# Nanobody mutations at the surface of a DUF736 protein

The target was a DUF736 domain-containing protein from Alphaproteobacteria, possibly one domain of a longer chain. The site lay across several β-strands and their adjoining loops, including the N-terminus.

Target sequence: MAHIGIFKRKNDGYKGAIRTLALDREIDIIPAVKSDAENAPDYRVLSGEVEIGAGWKRTGERAGDYVALVIDDPSFAYPIRANLFHLERDSDIFHLSWTRPSRRQT

Starting nanobody: QVQLQESGGGLVQAGGSLRLSCAASGTIGRISYMGWYRQAPGKERELVAGITQYGQTYYADSVKGRFTISRDNAKNTVYLQMNSLKPEDTAVYYCAVALDTGGPPDPGYLYWGQGTQVTVSS

Predicted structure:
């Protein structure tokens, strides 16, 4: 699992950056507009003014609360799926972790 | 297994500088994140600075502009250059690392050093 970002809580969302060998982008994660749609995202993911993805609140037994992100762009061969979580209890700092998918779904 | 050895702490006058080092050893994989934390008497441990495997950095607001984190991947070592030190920087400083394992994230994901005392006198 690679650490591809560090984020700070900002208002009701998160602000930080994604940094990999190929990417270096500032990212804003902001609350989504409330929707009754099934599986509607909880967050929108932006780079500058461009919306590049979405996020969903999740709860893991060991991880506690975290945010699952999906980020996509025509330059990507596949969407980037990553999780935003605490490593340190009682911190407003969140870490974005990426894991290569083991197999394609849907 | 990971062992962490902090060094570089000590007593310094206000306005002075110190450089902390933390070397990771043992049976370790790739280190995905390294950070410096501190705990003053009667306070909770706080993140001071962090650095990812890709060089993204974080600094607490109280230390921005004064402290610089860096890492030497060949030596599995993280450094904290502390300039313009203030009495309120007095604390035990701990290094911590996360490994790139593929395991789930949880509170036990970080490996911790034993700490080094930094004391800033006025």
């Amino acid at each position: 699992m690679a650490h591809i970002g560090i984020f700070k809580r900002k208002n009701d969302g998160y602000k930080g950056a994604i940094r990999t060998l190929a990417l270096d982008r500032e990212i804003d994660i902001i609350p989504a507009v409330k929707s009754d749609a099934e599986n509607a995202p909880d967050y929108r993911v932006l780079s500058g003014e461009v919306e590049i993805g979405a996020g969903w609140k999740r709860t893991g037994e060991r991880a506690g609360d975290y945010v699952a992100l999906v980020i996509d762009d025509p330059s990507f061969a596949y969407p980037i799926r990553a999780n935003l979580f605490h490593l340190e209890r009682d911190s407003d700092i969140f870490h974005l972790s990426w894991t290569r998918p083991s197999r394609r779904q849907t | 297994q990971v062992q962490l050895q902090e060094s570089g702490g000590g007593l310094v006058q206000a306005g002075g500088s110190l450089r902390l080092s933390c070397a990771a050893s043992g049976t370790i994989g790739r280190i995905s994140y390294m950070g410096w934390y501190r705990q003053a008497p009667g306070k909770e441990r706080e993140l001071v600075a962090g650095i990812t495997q890709y060089g993204q950095t974080y600094y607490a607001d109280s230390v921005k502009g004064r402290f610089t984190i860096s890492r030497d991947n060949a030596k599995n070592t993280v450094y904290l250059q502390m300039n313009s030190l203030k009495p309120e920087d007095t604390a035990v400083y701990y290094c911590a690392v996360a490994l790139d394992t593929g395991g789930p994230p949880d509170p036990g994901y970080l490996y911790w050093g034993q700490g080094t005392q930094v004391t800033v006198s006025s």

Numbering runs sequentially along each chain and follows no antibody scheme. All structures were predicted, and every effect on binding was a computational judgment of the modelled interface, not a measurement.

## Variant 1

In the nanobody's CDR2, Tyr58 rested on target Ile6 and Ile93, while Ala98 in CDR3 grazed target His3 and Leu87. The pair p.Tyr58Leu/p.Ala98Leu was predicted to stabilize the complex and became the best design so far. Leu58 kept both isoleucines and added target Lys8, which also hydrogen-bonded to the backbone of nanobody Tyr59. Leu98 packed against Leu87. Better hydrophobic fit was a plausible reason, though neither mutation was tested alone.

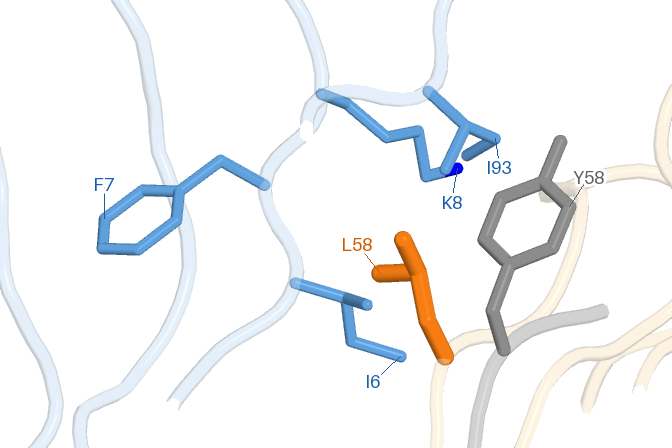
p.Tyr58Leu beside target Ile6, Phe7, Lys8 and Ile93, with the old side chain gray, the new one orange and target residues blue. Each close-up shows one of several predicted models, with close polar atoms joined by dashes; some don't hold up in repeat predictions, and the text doesn't count them.

## Variant 2

Next came p.Tyr33Thr/p.Tyr59Ile. Tyr33 in CDR1 lay against target His3, Ile6 and His95, and Tyr59 in CDR2 made its backbone bond to Lys8. Predicted affinity was far lower, and no reliable pose emerged. Threonine was probably too short to replace the ring, but the two effects could not be separated.

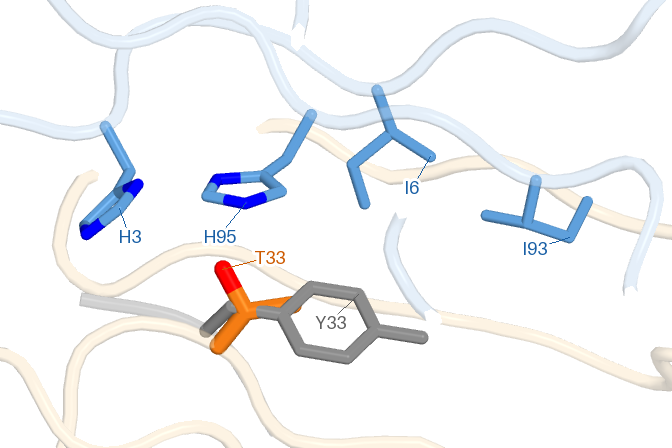
p.Tyr33Thr near target His3, Ile6, Ile93 and His95.

## Variant 3

p.Tyr54His changed a CDR2 residue that covered target His3, Ile4, Arg19, Thr20 and Leu21 and bonded to Arg19 through its backbone. The variant was a poorer predicted binder. Histidine reached only Arg19 and Thr20, suggesting that a smaller, more polar ring could not cover this patch.

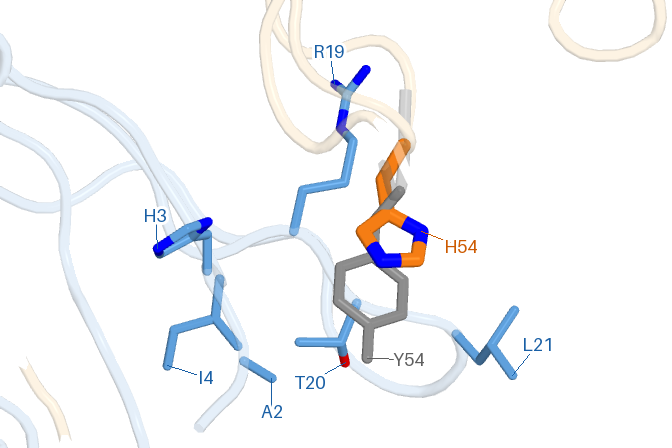
p.Tyr54His with target Ala2, His3, Ile4 and Arg19 to Leu21.

## Variant 4

Gly50 in CDR2 just brushed target Ile6, and Asp100 in CDR3 leaned on target Met1. Together, p.Gly50Glu/p.Asp100Gln were predicted to destabilize the complex severely, leaving the pose uncertain. A carboxylate crowded against Ile6 could have been costly, although the glutamine may have contributed.

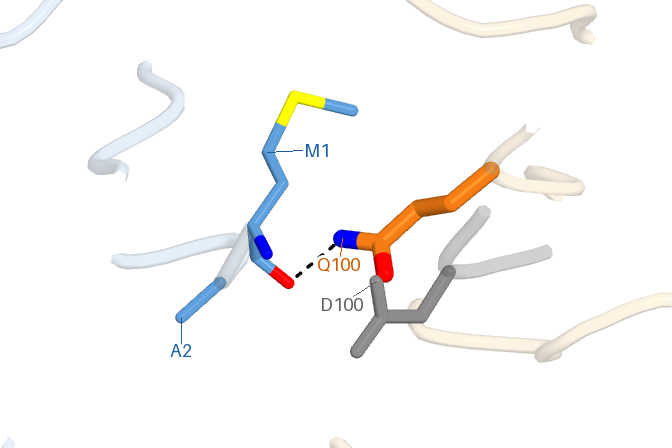
p.Asp100Gln beside target Met1 and Ala2.

## Variant 5

p.Ser32Arg/p.Leu98Asn replaced a CDR1 serine touching target His3 and the leucine packed on target Leu87. This was a much poorer predicted binder, with no trustworthy placement. Arginine may have crowded His3, or asparagine may have spoiled a nonpolar contact.

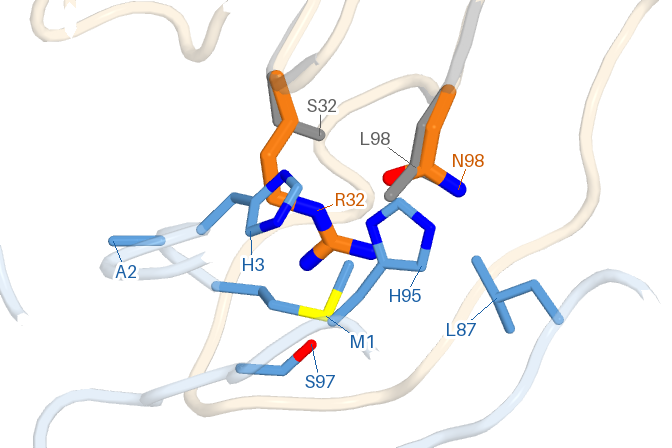
p.Ser32Arg/p.Leu98Asn laid onto the earlier pose, near target Met1 to His3, Leu87, His95 and Ser97.

## Variant 6

p.Tyr33Lys altered only the tyrosine lying against target His3, Ile6 and His95. Predicted affinity fell steeply, and the nanobody could not be positioned with confidence. A flexible, charged chain was presumably a poor substitute for a broad ring among histidines and an isoleucine.

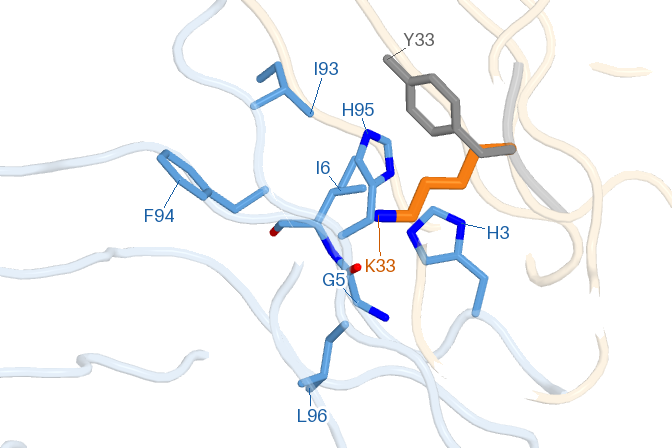
p.Tyr33Lys laid onto the earlier pose, near target His3, Gly5, Ile6 and Ile93 to Leu96.

## Variant 7

Gln53 in CDR2 had only glancing contact with target Ala2 and His3. p.Gln53Arg was predicted to destabilize the complex. Arginine found no consistent partner, and nanobody Asp100 lost target Met1, so the longer, charged side chain may have unsettled binding at the N-terminus.

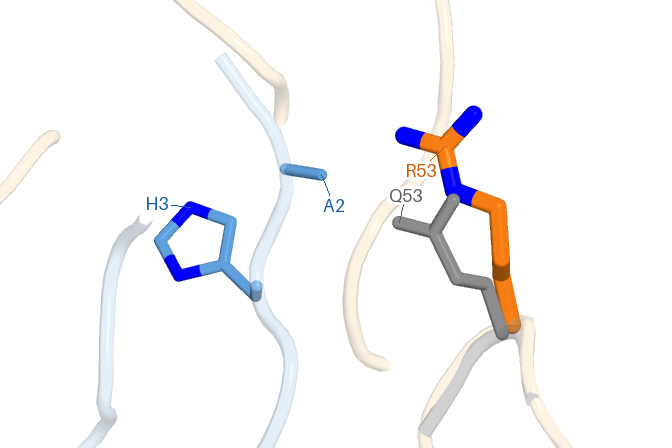
p.Gln53Arg beside target Ala2 and His3.

## Variant 8

p.Pro105Asp/p.Pro107Ile removed two CDR3 prolines, the first touching target Thr99 and the second target Ala63, Phe85 and Leu87. Predicted affinity was lower. Asp105 hydrogen-bonded to the backbone of target Arg62 and Ala63, and Ile107 kept all three partners. These contacts did not explain the decline; a more flexible loop might have.

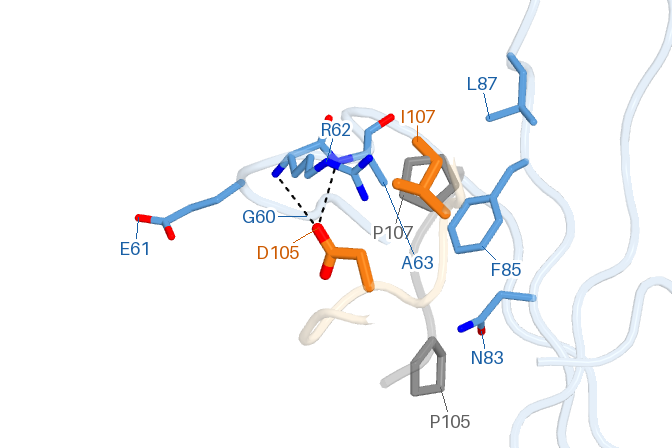
p.Pro105Asp/p.Pro107Ile with target Gly60 to Ala63, Asn83, Phe85 and Leu87.

## Variant 9

Ser32 sat against target His3, and Asp106 in CDR3 formed a salt bridge with target Arg62. With p.Ser32Leu/p.Asp106Asn, predicted affinity was essentially unchanged, and the variant was not kept. Leu32 contacted target Met1 and His3, while Asn106 only skimmed Met1 and Phe85. Either the salt bridge mattered little or the leucine offset its loss.

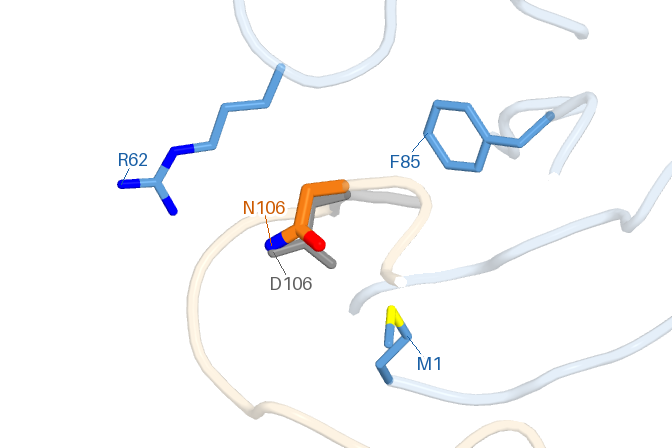
p.Asp106Asn near target Met1, Arg62 and Phe85.

## Variant 10

p.Tyr54Asp/p.Pro105Lys changed the tyrosine spanning target His3, Ile4 and Arg19 to Leu21, along with the proline on target Thr99. The result was a far poorer predicted binder. Asp54 retained only the backbone bond to Arg19, and Lys105 made marginal contacts around target Phe85. Lost ring packing was the likelier cause, given variant 3.

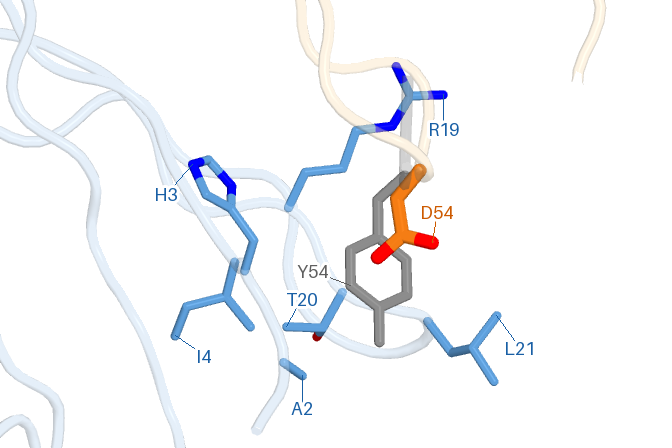
p.Tyr54Asp with target Ala2, His3, Ile4 and Arg19 to Leu21.

## Variant 11

p.Pro105Asp/p.Asp106Tyr replaced the proline on target Thr99 and the aspartate paired with target Arg62. Predicted affinity was higher, making this the best design so far. Tyr106 packed on Arg62, Asp105 barely reached the target, and the backbone of nanobody Pro104 gained a hydrogen bond to target Asn83. Aromatic rings often lie favorably against arginine, which may have helped, though the credit belonged to the pair.

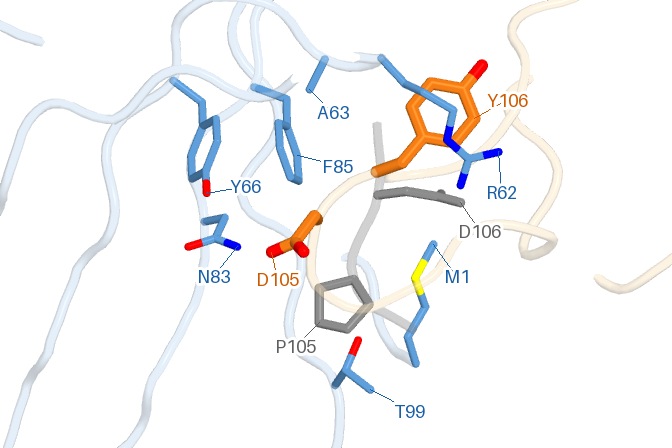
p.Pro105Asp/p.Asp106Tyr near target Arg62, Ala63, Tyr66, Asn83, Phe85 and Thr99.

## Variant 12

Tyr33 now contacted target His3, Ile6, Ile93 and His95, and Tyr106 rested on Arg62. p.Tyr33Ile/p.Tyr106Phe was predicted to destabilize the complex greatly. Phe106 stayed on Arg62, but Ile33 lost both target isoleucines, and nanobody Leu98 and Pro107 lost target Leu87. Suspicion fell on position 33, where hydrophobicity alone seemed insufficient.

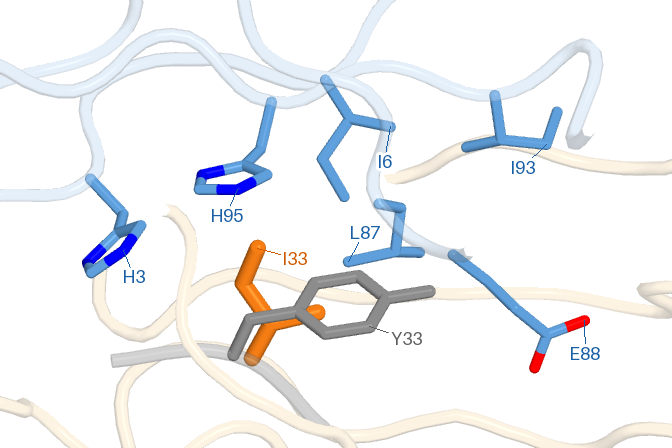
p.Tyr33Ile with target His3, Ile6, Leu87, Glu88, Ile93 and His95.

## Variant 13

p.Tyr54Thr exchanged the ring that lay over target His3, Arg19, Thr20 and Leu21. Predicted affinity dropped sharply. Threonine added a hydrogen bond to the Arg19 backbone but touched no other target residue. One extra bond apparently could not repay the lost surface.

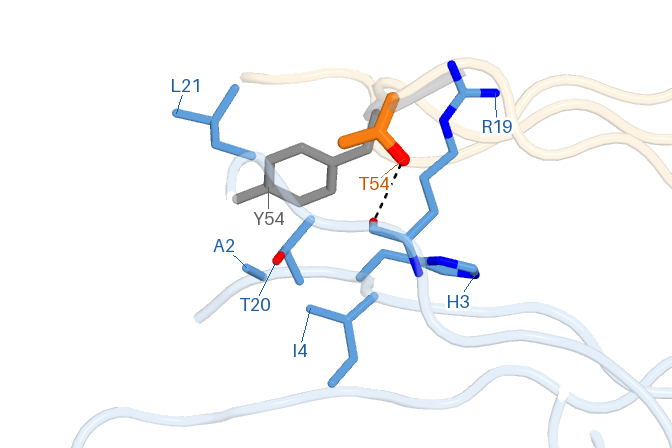
p.Tyr54Thr with target Ala2, His3, Ile4 and Arg19 to Leu21.

## Variant 14

p.Ser32Gly removed the small side chain resting on target His3. The variant was a better predicted binder and took over as the best design so far. Glycine hardly touched His3, and nanobody Gln53 lost a hydrogen bond to that residue's backbone. The contacts did not account for the gain, though added backbone freedom in CDR1 might have.

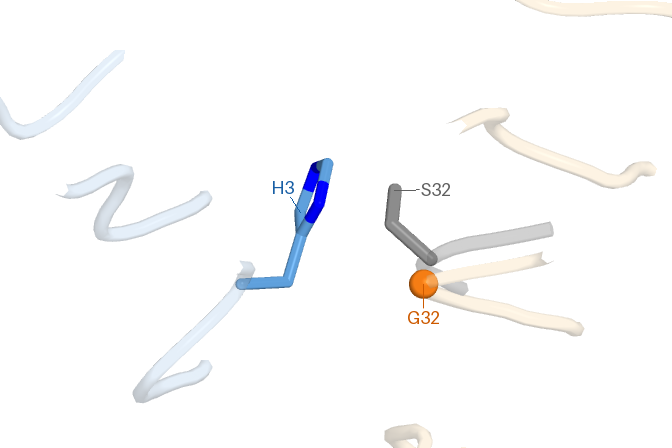
p.Ser32Gly beside target His3.

## Variant 15

Gln56 in CDR2 packed against target Gly5, Ile6, Ala17 and Arg19 and hydrogen-bonded to the Ile6 backbone. p.Gln56Phe gave a much poorer predicted binder. Phenylalanine kept most of the packing but lost Gly5 and the hydrogen bond, and nanobody Tyr54 lost its bond to Arg19. The strand backbone here probably needed a polar partner.

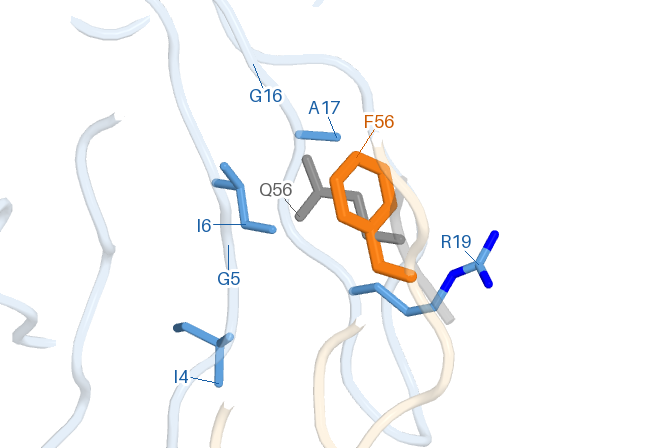
p.Gln56Phe with target Ile4 to Ile6, Gly16, Ala17 and Arg19.

## Variant 16

p.Tyr106Phe, this time alone, took the hydroxyl off the ring lying on target Arg62. It was predicted to stabilize the complex and became the best design so far. Phe106 kept Arg62 and added target Ala63, while nanobody Leu47 and Asp100 gained hydrogen bonds to target Ser91 and His3, respectively. The less polar ring may have seated better, and the result further implicated p.Tyr33Ile in variant 12.

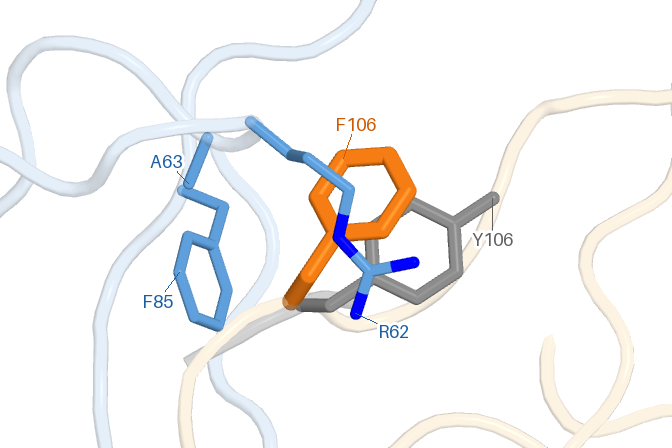
p.Tyr106Phe with target Arg62, Ala63 and Phe85.

## Variant 17

Leu58 lay along target Ile6, Phe7 and Lys8, whereas Asp105 only grazed target Ala63, Tyr66 and Phe85. With p.Leu58Tyr/p.Asp105Glu, predicted affinity was far lower. Glu105 remained peripheral. Tyr58 contacted Ile6 and Ile93 but lost Phe7 and Lys8, and the salt bridge from nanobody Asp61 to Lys8 broke. Together with variant 1, this suggested that leucine fitted better, without isolating its effect.

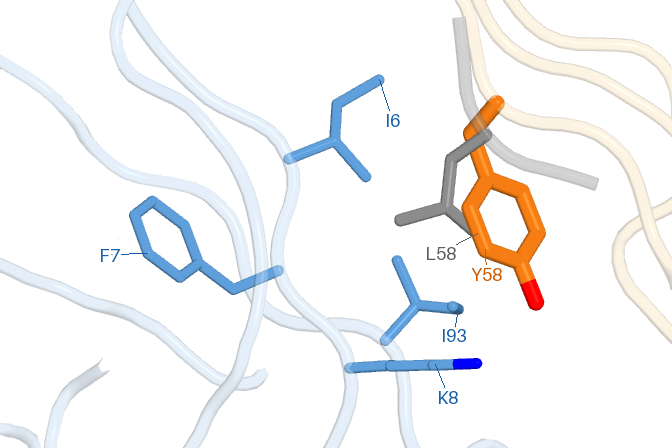
p.Leu58Tyr with target Ile6, Phe7, Lys8 and Ile93.

## The final design

Variant 16 was the best overall, carrying p.Ser32Gly/p.Tyr58Leu/p.Ala98Leu/p.Pro105Asp/p.Asp106Phe. It was a far better predicted binder than the starting nanobody, with a confidently modelled interface.

Final nanobody: QVQLQESGGGLVQAGGSLRLSCAASGTIGRIGYMGWYRQAPGKERELVAGITQYGQTLYADSVKGRFTISRDNAKNTVYLQMNSLKPEDTAVYYCAVLLDTGGPDFPGYLYWGQGTQVTVSS

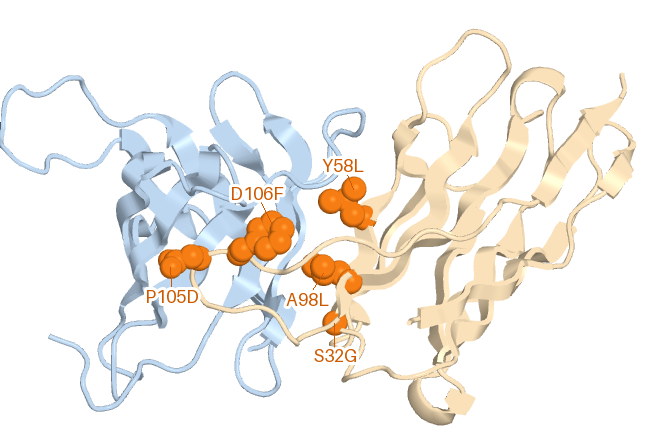
The final complex, with the target pale blue, the nanobody pale orange and side chains that differ from the start as orange spheres.

## What the predictions favored

The clearest preferences were for three original nanobody residues. Tyr33 supplied a broad ring against target His3, Ile6, Ile93 and His95, and Tyr54 another over target Arg19 to Leu21. Gln56 offered a polar amide to the target's Ile6 backbone. Every variant that replaced one of them had lower predicted affinity.

Around that core, the predictions favored phenylalanine at 106 against target Arg62 and Ala63, and glycine at 32. Leucines at 58 and 98, facing target Ile6 to Lys8 and Leu87, were supported only as a pair. Pro107 stayed on target Phe85 and Leu87, while framework Tyr37 and Asp61 retained polar links to target Glu88 and Lys8.

The changes to avoid were smaller or charged side chains at 33 and 54, phenylalanine at 56 and arginine at 53. Glutamate at 50 and asparagine at 98 were also suspect, though each was tried only alongside another mutation.